Q: Which surface does this minibinder cover on its target, a ketosteroid isomerase from Actinomycetes?

The target sequence: MPTPTPSAVFEALIHGIATGRRDRLHELYAENAEVRHAFGMVGTTAWHGSDEIREHFASPAAAALQFDVANLVIHRTDDPEVVIGEFDYHALIVATGKRFEVANIVVMRVRDGKIVESRDYHNHLALAHAVGRLPEVVAALG

The starting binder: SRKERRKRQREFMKRLLKAMKKALDNGDADTEEIAAAFLVFAYFNGVYFDFDLIDELADFLRRR

Computed backbone of the complex, before any changes:
Amino acid sequence: MPTPTPSAVFEALIHGIATGRRDRLHELYAENAEVRHAFGMVGTTAWHGSDEIREHFASPAAAALQFDVANLVIHRTDDPEVVIGEFDYHALIVATGKRFEVANIVVMRVRDGKIVESRDYHNHLALAHAVGRLPEVVAALG
Amino acid sequence: SRKERRKRQREFMKRLLKAMKKALDNGDADTEEIAAAFLVFAYFNGVYFDFDLIDELADFLRRR
């Protein structure tokens, strides 16, 4: 069976998120994979290894949102293991019915059909604004 | 380190609840809106969801 390309793995991640099949998303990642969110509100956040990544996707907090994905563009790079994807989340806040859109970039390294490294860039300002709690976020940051 | 990162995240979430309590007390938000915001921010910031944070949110929600 052919090993999936980095672009195919990126598409599988995005479609898994959009279909809400979060219980198996960790299977796309290598056992020792690293995921980083460099633009986190309280500094860089990282998950090391498949257990932490599974915990993130299985977090009860994930049920607060439903995602649809639009405008996916995948860029190949000079390194055949590395792709960069741009995409928009069209999100629903389940409890309130409020909808919002945020743009994202992910820089992903894929080896042997598995994600070994991912740097995820999310628009936390747009998120805070859309949720309507921006003043409280500013106060919490100090 | 992983421990220090989780500590920073937990402290942020606790300060966020404190700030949102003011909005709840003023009638500017209801319990459902605050709970939703808490969970959204916890998820996007990769907050490790432990008993302390669950208890903080539950205590916050019961005090109306």

A: Its first two helices cover a largely hydrophobic patch, including target Met41, Val42, Leu65, Phe67, Leu127 and Val137, bordered by charged Glu52, Glu55, Arg133 and Glu136. All structures and binding outcomes here are predictions from modelled interfaces, not measurements.

Q: The first trial puts Arg15Phe in helix 1 and Asn45Trp in helix 2. What happens?

A: Predicted binding is greatly reduced, and no reliable complex emerges. Arg15 and Asn45 originally hydrogen-bond to the backbones of target Ala140 and Met41, respectively. Bulky aromatics probably cannot reproduce those bonds. The starting binder remains the working design.

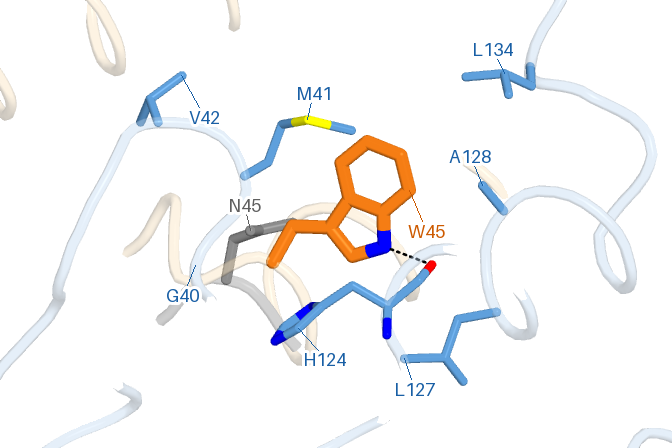
Asn45Trp near target Met41, Val42 and His124, with the old side chain gray, the new one orange and target residues blue. In every panel, a dashed line is a polar contact in that particular model; the text follows the consensus of the predictions, so the two can differ.

Q: What about Arg5Glu in helix 1 and Tyr48Lys in a loop?

A: This version is predicted to bind more tightly and becomes the working design. Glu5 only grazes target Thr45 and Ala46, which Arg5 held through packing and a backbone hydrogen bond. Lys48, like the tyrosine, just brushes target Glu55, although their opposite charges may help. Binder Arg2 shifts its packing from target Glu52 to His48.

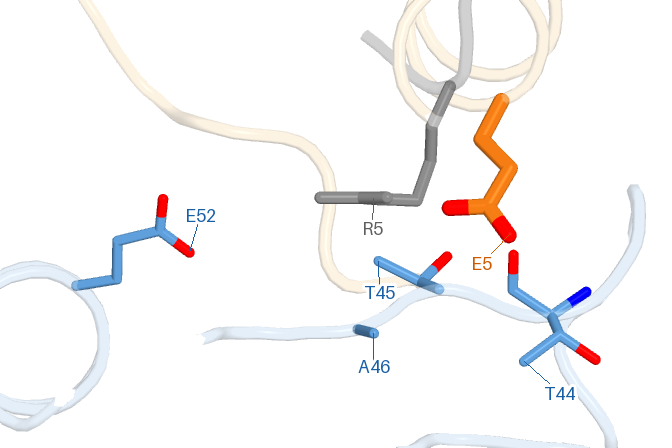
Arg5Glu beside target Thr44, Thr45, Ala46 and Glu52.

Q: And Glu5Asp with Leu16Ile, both in helix 1?

A: Predicted binding is essentially unchanged, so neither is kept. Position 5 stays marginal. Leu16 touches target Glu136, Val137 and Ala140, whereas isoleucine retains only Ala140. A new contact between binder Tyr43 and target Leu65 may help compensate.

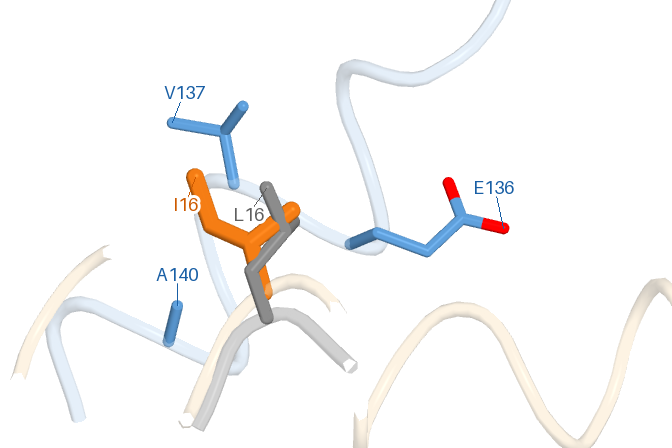
Leu16Ile near target Glu136, Val137 and Ala140.

Q: How do Phe49Leu in the loop and Ile54Glu in helix 3 fare?

A: Predicted binding is improved, and both join the working design. Leu49 keeps the phenylalanine's contact with target Ala61 but loses Pro60, while neither residue at 54 touches the target steadily. The contacts do not explain the gain.

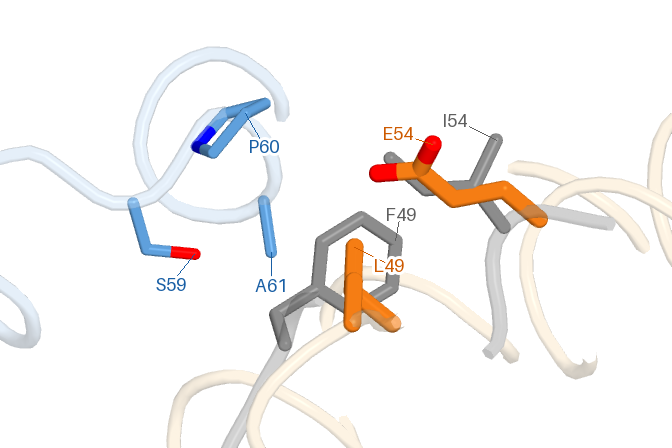
Phe49Leu and Ile54Glu, with target Ser59, Pro60 and Ala61.

Q: Next come Glu5Gly and Ala23Val in helix 1, plus Lys48Arg in the loop.

A: The design is predicted to bind far more weakly, with no credible placement. In the working design, Glu5 now contacts target Thr45 and Ala46, Ala23 skims Arg133 and Glu136, and Lys48 forms a salt bridge with Glu55. Arginine preserves that charge, but glycine and valine both suit helices less well, which may matter.

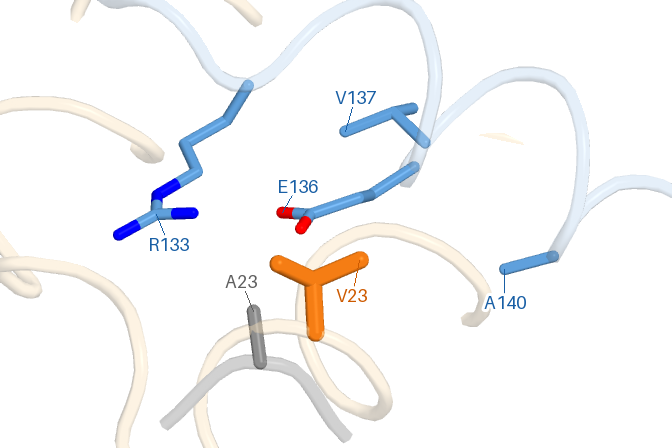
Ala23Val near target Arg133 and Glu136.

Q: What follows from Arg15Asn and Leu16Gln in helix 1, with Glu33Leu in helix 2?

A: Predicted binding is sharply reduced, and the binder's position is uncertain. Asparagine may be too short for Arg15's bond to target Ala140, and glutamine puts a polar group where Leu16 meets target Val137. Glu33 has only a faint contact to lose, with target Thr96.

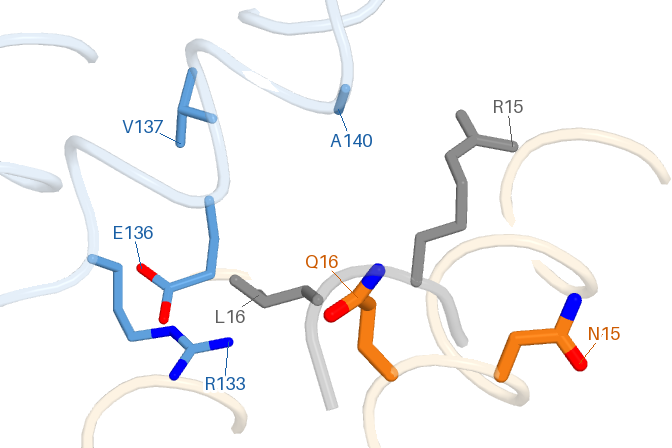
Arg15Asn and Leu16Gln near target Glu136, Val137 and Ala140.

Q: Suppose helix 1 takes Leu16Met and helix 2 takes Phe44Trp.

A: That pair is predicted to bind more weakly. Methionine preserves leucine's contacts. Tryptophan keeps target Phe67, Tyr89 and Leu127, reaches His122 and hydrogen-bonds to His124, but leaves Leu65. Binder Glu5 and Leu39 also lose contacts, so the larger ring may unsettle the overall fit.

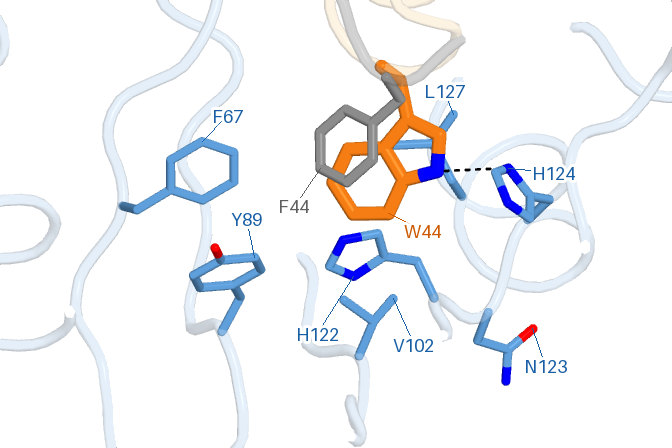
Phe44Trp among target Phe67, Tyr89, His122, His124 and Leu127.

Q: And Leu16Ala with Glu32Asp, in helices 1 and 2 respectively?

A: Predicted binding is much reduced. Ala16 loses target Val137 and scarcely reaches Glu136 or Ala140, while Asp32 only brushes target Ala95, against which the glutamate rests. Both shortened side chains probably leave gaps.

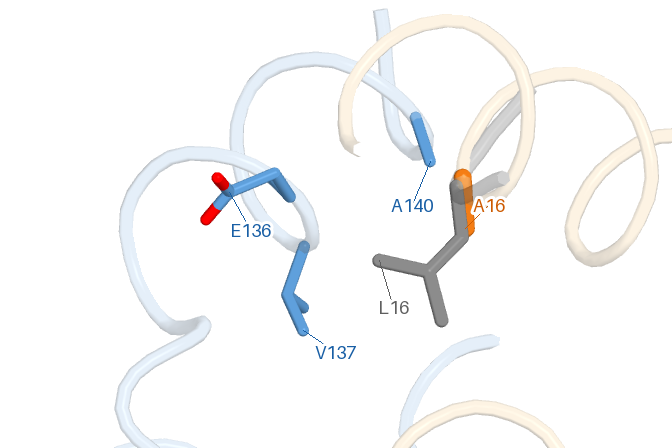
Leu16Ala opposite target Glu136, Val137 and Ala140.

Q: What about Met20Tyr in helix 1, Ala29Glu in the following loop and Ala37Gln in helix 2?

A: Together they are predicted to bind much more weakly, without a dependable structure for the complex. All three original residues lie against or near target Arg133, so enlarging them at once may crowd it.

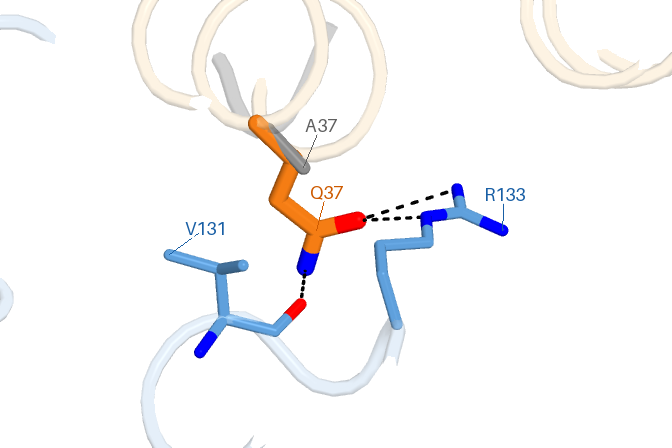
Ala37Gln near target Val131 and Arg133.

Q: Another trial combines Ala29Trp in that loop with Glu32Asp and Tyr43Leu in helix 2.

A: Predicted binding is heavily reduced, and docking is unresolved. Tyr43 in the working design hydrogen-bonds to target Arg22 and lies against His56, Ala61, Ala62 and Phe67. Leucine lacks both ring and hydroxyl, though added bulk near target Arg133 or a shorter reach to Ala95 could also contribute.

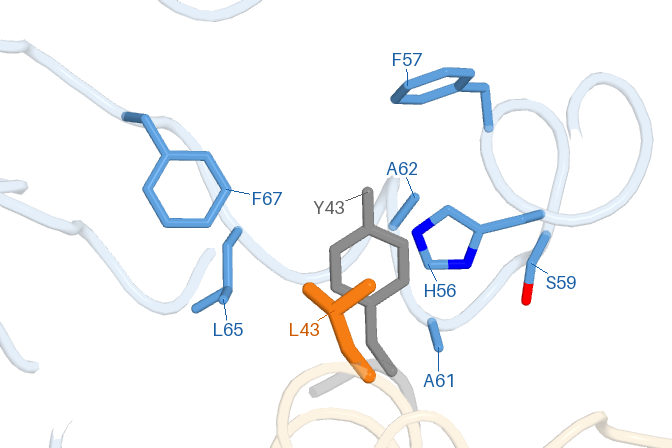
Tyr43Leu near target His56, Ala61, Ala62 and Phe67.

Q: How about Ala23Val in helix 1, Tyr43Asp in helix 2 and Lys48Glu in the loop?

A: This design is predicted to bind far more weakly. Val23 gains packing against target Glu136, but Asp43 keeps only Ala61 and Ala62 of the tyrosine's partners. Glu48 replaces the salt bridge to target Glu55 with a like charge, which probably repels it.

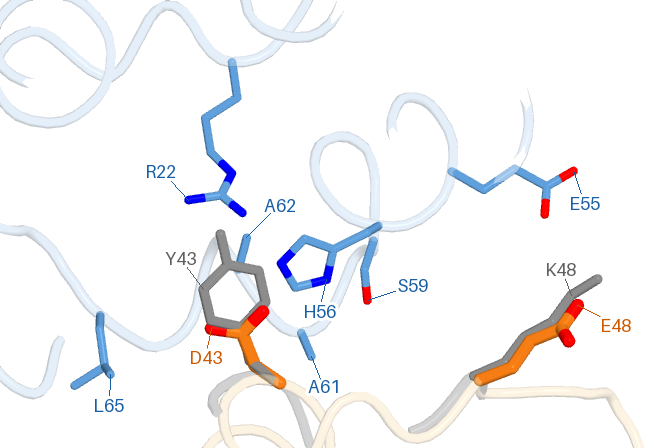
Tyr43Asp and Lys48Glu, with target Arg22, Glu55, His56, Ala61 and Ala62.

Q: What do Asp28Met, in the loop before helix 2, and Glu32Tyr, within that helix, do?

A: Predicted binding is greatly reduced, and no convincing arrangement appears. Asp28 sits near target Arg133 and Glu32 against Ala95. Removing two negative charges near an arginine may be costly, but the contacts cannot settle this.

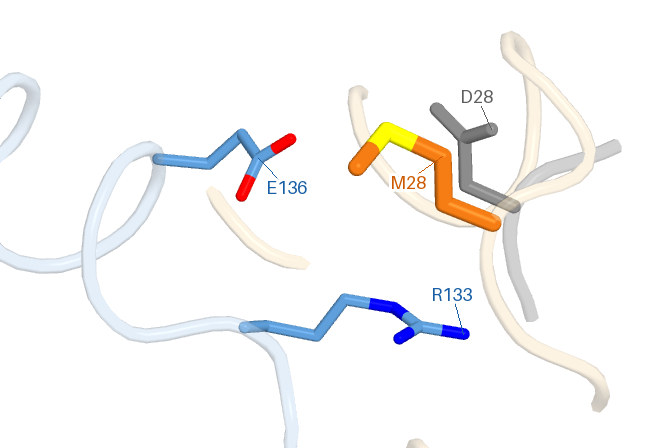
Asp28Met near target Arg133 and Glu136.

Q: Now take Arg8Phe in helix 1, Phe41Tyr in helix 2 and Val47Ile in the loop after it.

A: The combination is predicted to bind more tightly and becomes the working design. Phe8 trades arginine's backbone hydrogen bond to target Val42 for hydrophobic packing there, and Ile47 reaches Val42 where valine had no steady contact. Tyr41 retains most of phenylalanine's packing while its hydroxyl bonds to the backbone of target Ala128 and Gly132. Binder Asp28 and Glu33 also engage target Arg133. Any of these could contribute.

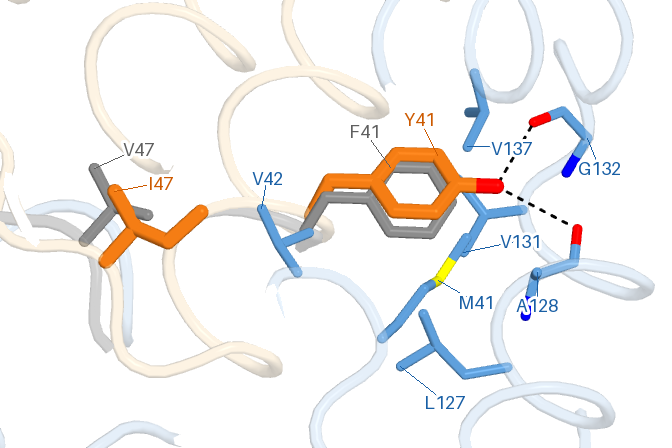
Phe41Tyr and Val47Ile, with target Met41, Val42, Ala128 and Gly132.

Q: What of Arg2Lys in helix 1, with Ala37Gly and Tyr43Trp in helix 2?

A: Predicted binding is much reduced. Lys2 keeps a hydrogen bond to target His48 but loses arginine's packing there and its salt bridge to Glu52. Gly37 no longer brushes target Arg133 and may loosen the helix. Trp43 adds hydrogen bonds to target His56 and reaches Leu65 and Phe67, yet binder Glu33 loses its salt bridge. Extra contacts in one place do not guarantee a better whole.

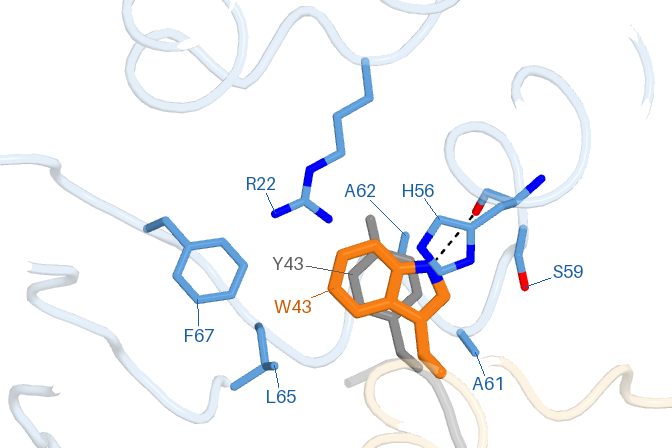
Tyr43Trp among target His56, Ala61, Leu65 and Phe67.

Q: And Ala36Gly in helix 2 with Phe51Asp in helix 3?

A: The result is predicted to bind far more weakly. Position 36 only skirts target Ala95 either way, and 51 has no steady target contact. Binder Tyr43 loses target Ser59, and Asn45 loses its bond to target Met41. The mutations may disturb the binder's own fold.

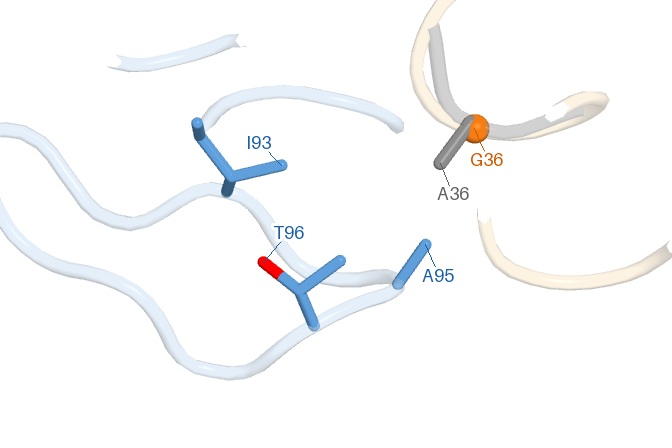
Ala36Gly near target Ile93, Ala95 and Thr96.

Q: What happens with Tyr41Phe and Tyr43Ala, both in helix 2?

A: Predicted binding is steeply reduced. Phe41 loses the bonds to target Ala128 and Gly132 and the contact with Met41. Ala43 retains only target Ala61, leaving His56, Ser59 and Ala62. Both losses plausibly matter, though their shares are unknown.

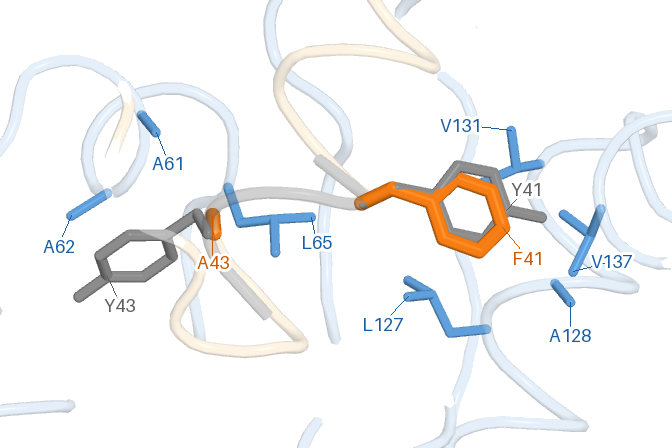
Tyr41Phe and Tyr43Ala, with target Ala61, Ala62, Leu127 and Ala128.

Q: And Phe12Tyr in helix 1 with Phe44Gln in helix 2?

A: They are predicted to bind much more weakly, leaving no trustworthy model of the complex. Phe12 normally nestles among target Val42, Val137, Ala140 and Leu141, and Phe44 among Phe67, Tyr89, Val102, His122, His124 and Leu127. Both mutations introduce polar groups into largely nonpolar surroundings, probably at a cost.

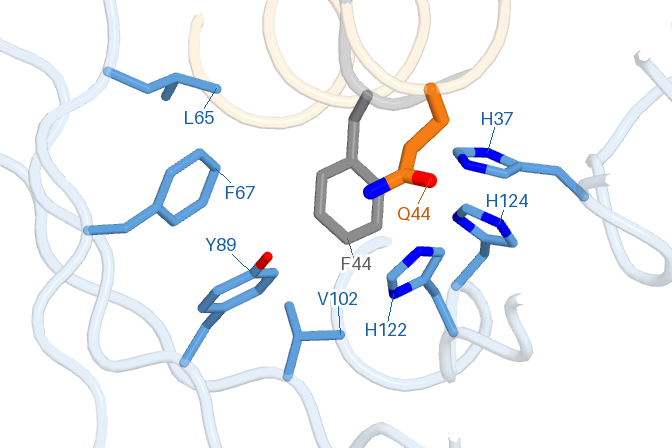
Phe44Gln near target Phe67, Tyr89, Val102 and His122.

Q: Which design comes out best?

A: The one carrying Arg5Glu, Arg8Phe, Phe41Tyr, Val47Ile, Tyr48Lys, Phe49Leu and Ile54Glu. It is predicted to bind far more tightly than the start, with a confidently modelled interface.

Its sequence: SRKEERKFQREFMKRLLKAMKKALDNGDADTEEIAAAFLVYAYFNGIKLDFDLEDELADFLRRR

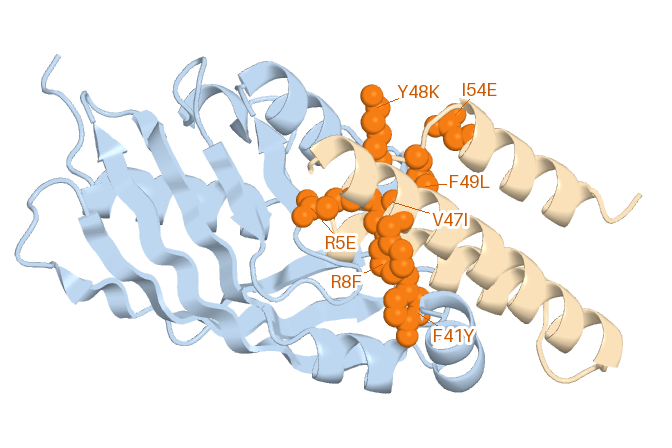
The final complex, with the target pale blue, the binder pale orange and side chains that differ from the start as orange spheres.

Q: What does this target want from a binder?

A: The predictions favor a hydrophobic center: binder Phe12 and Leu16 against target Val137, Phe44 against Phe67 and Tyr89, and Phe8 and Ile47 around Val42. They favor tyrosine at 41, combining packing with backbone hydrogen bonds, and at 43, beside target His56. Binder Arg15 and Asn45 supply further bonds to the target backbone. At the rim, complementary charges pair binder Arg2 with target Glu52, Lys48 with Glu55, and Glu33 with Arg133.

Because the mutations come in groups, individual preferences remain inferences. The predictions argue against shrinking positions 16 or 43, making 12 or 44 polar, placing a negative charge at 48, crowding target Arg133, or putting glycine in the binder's helices.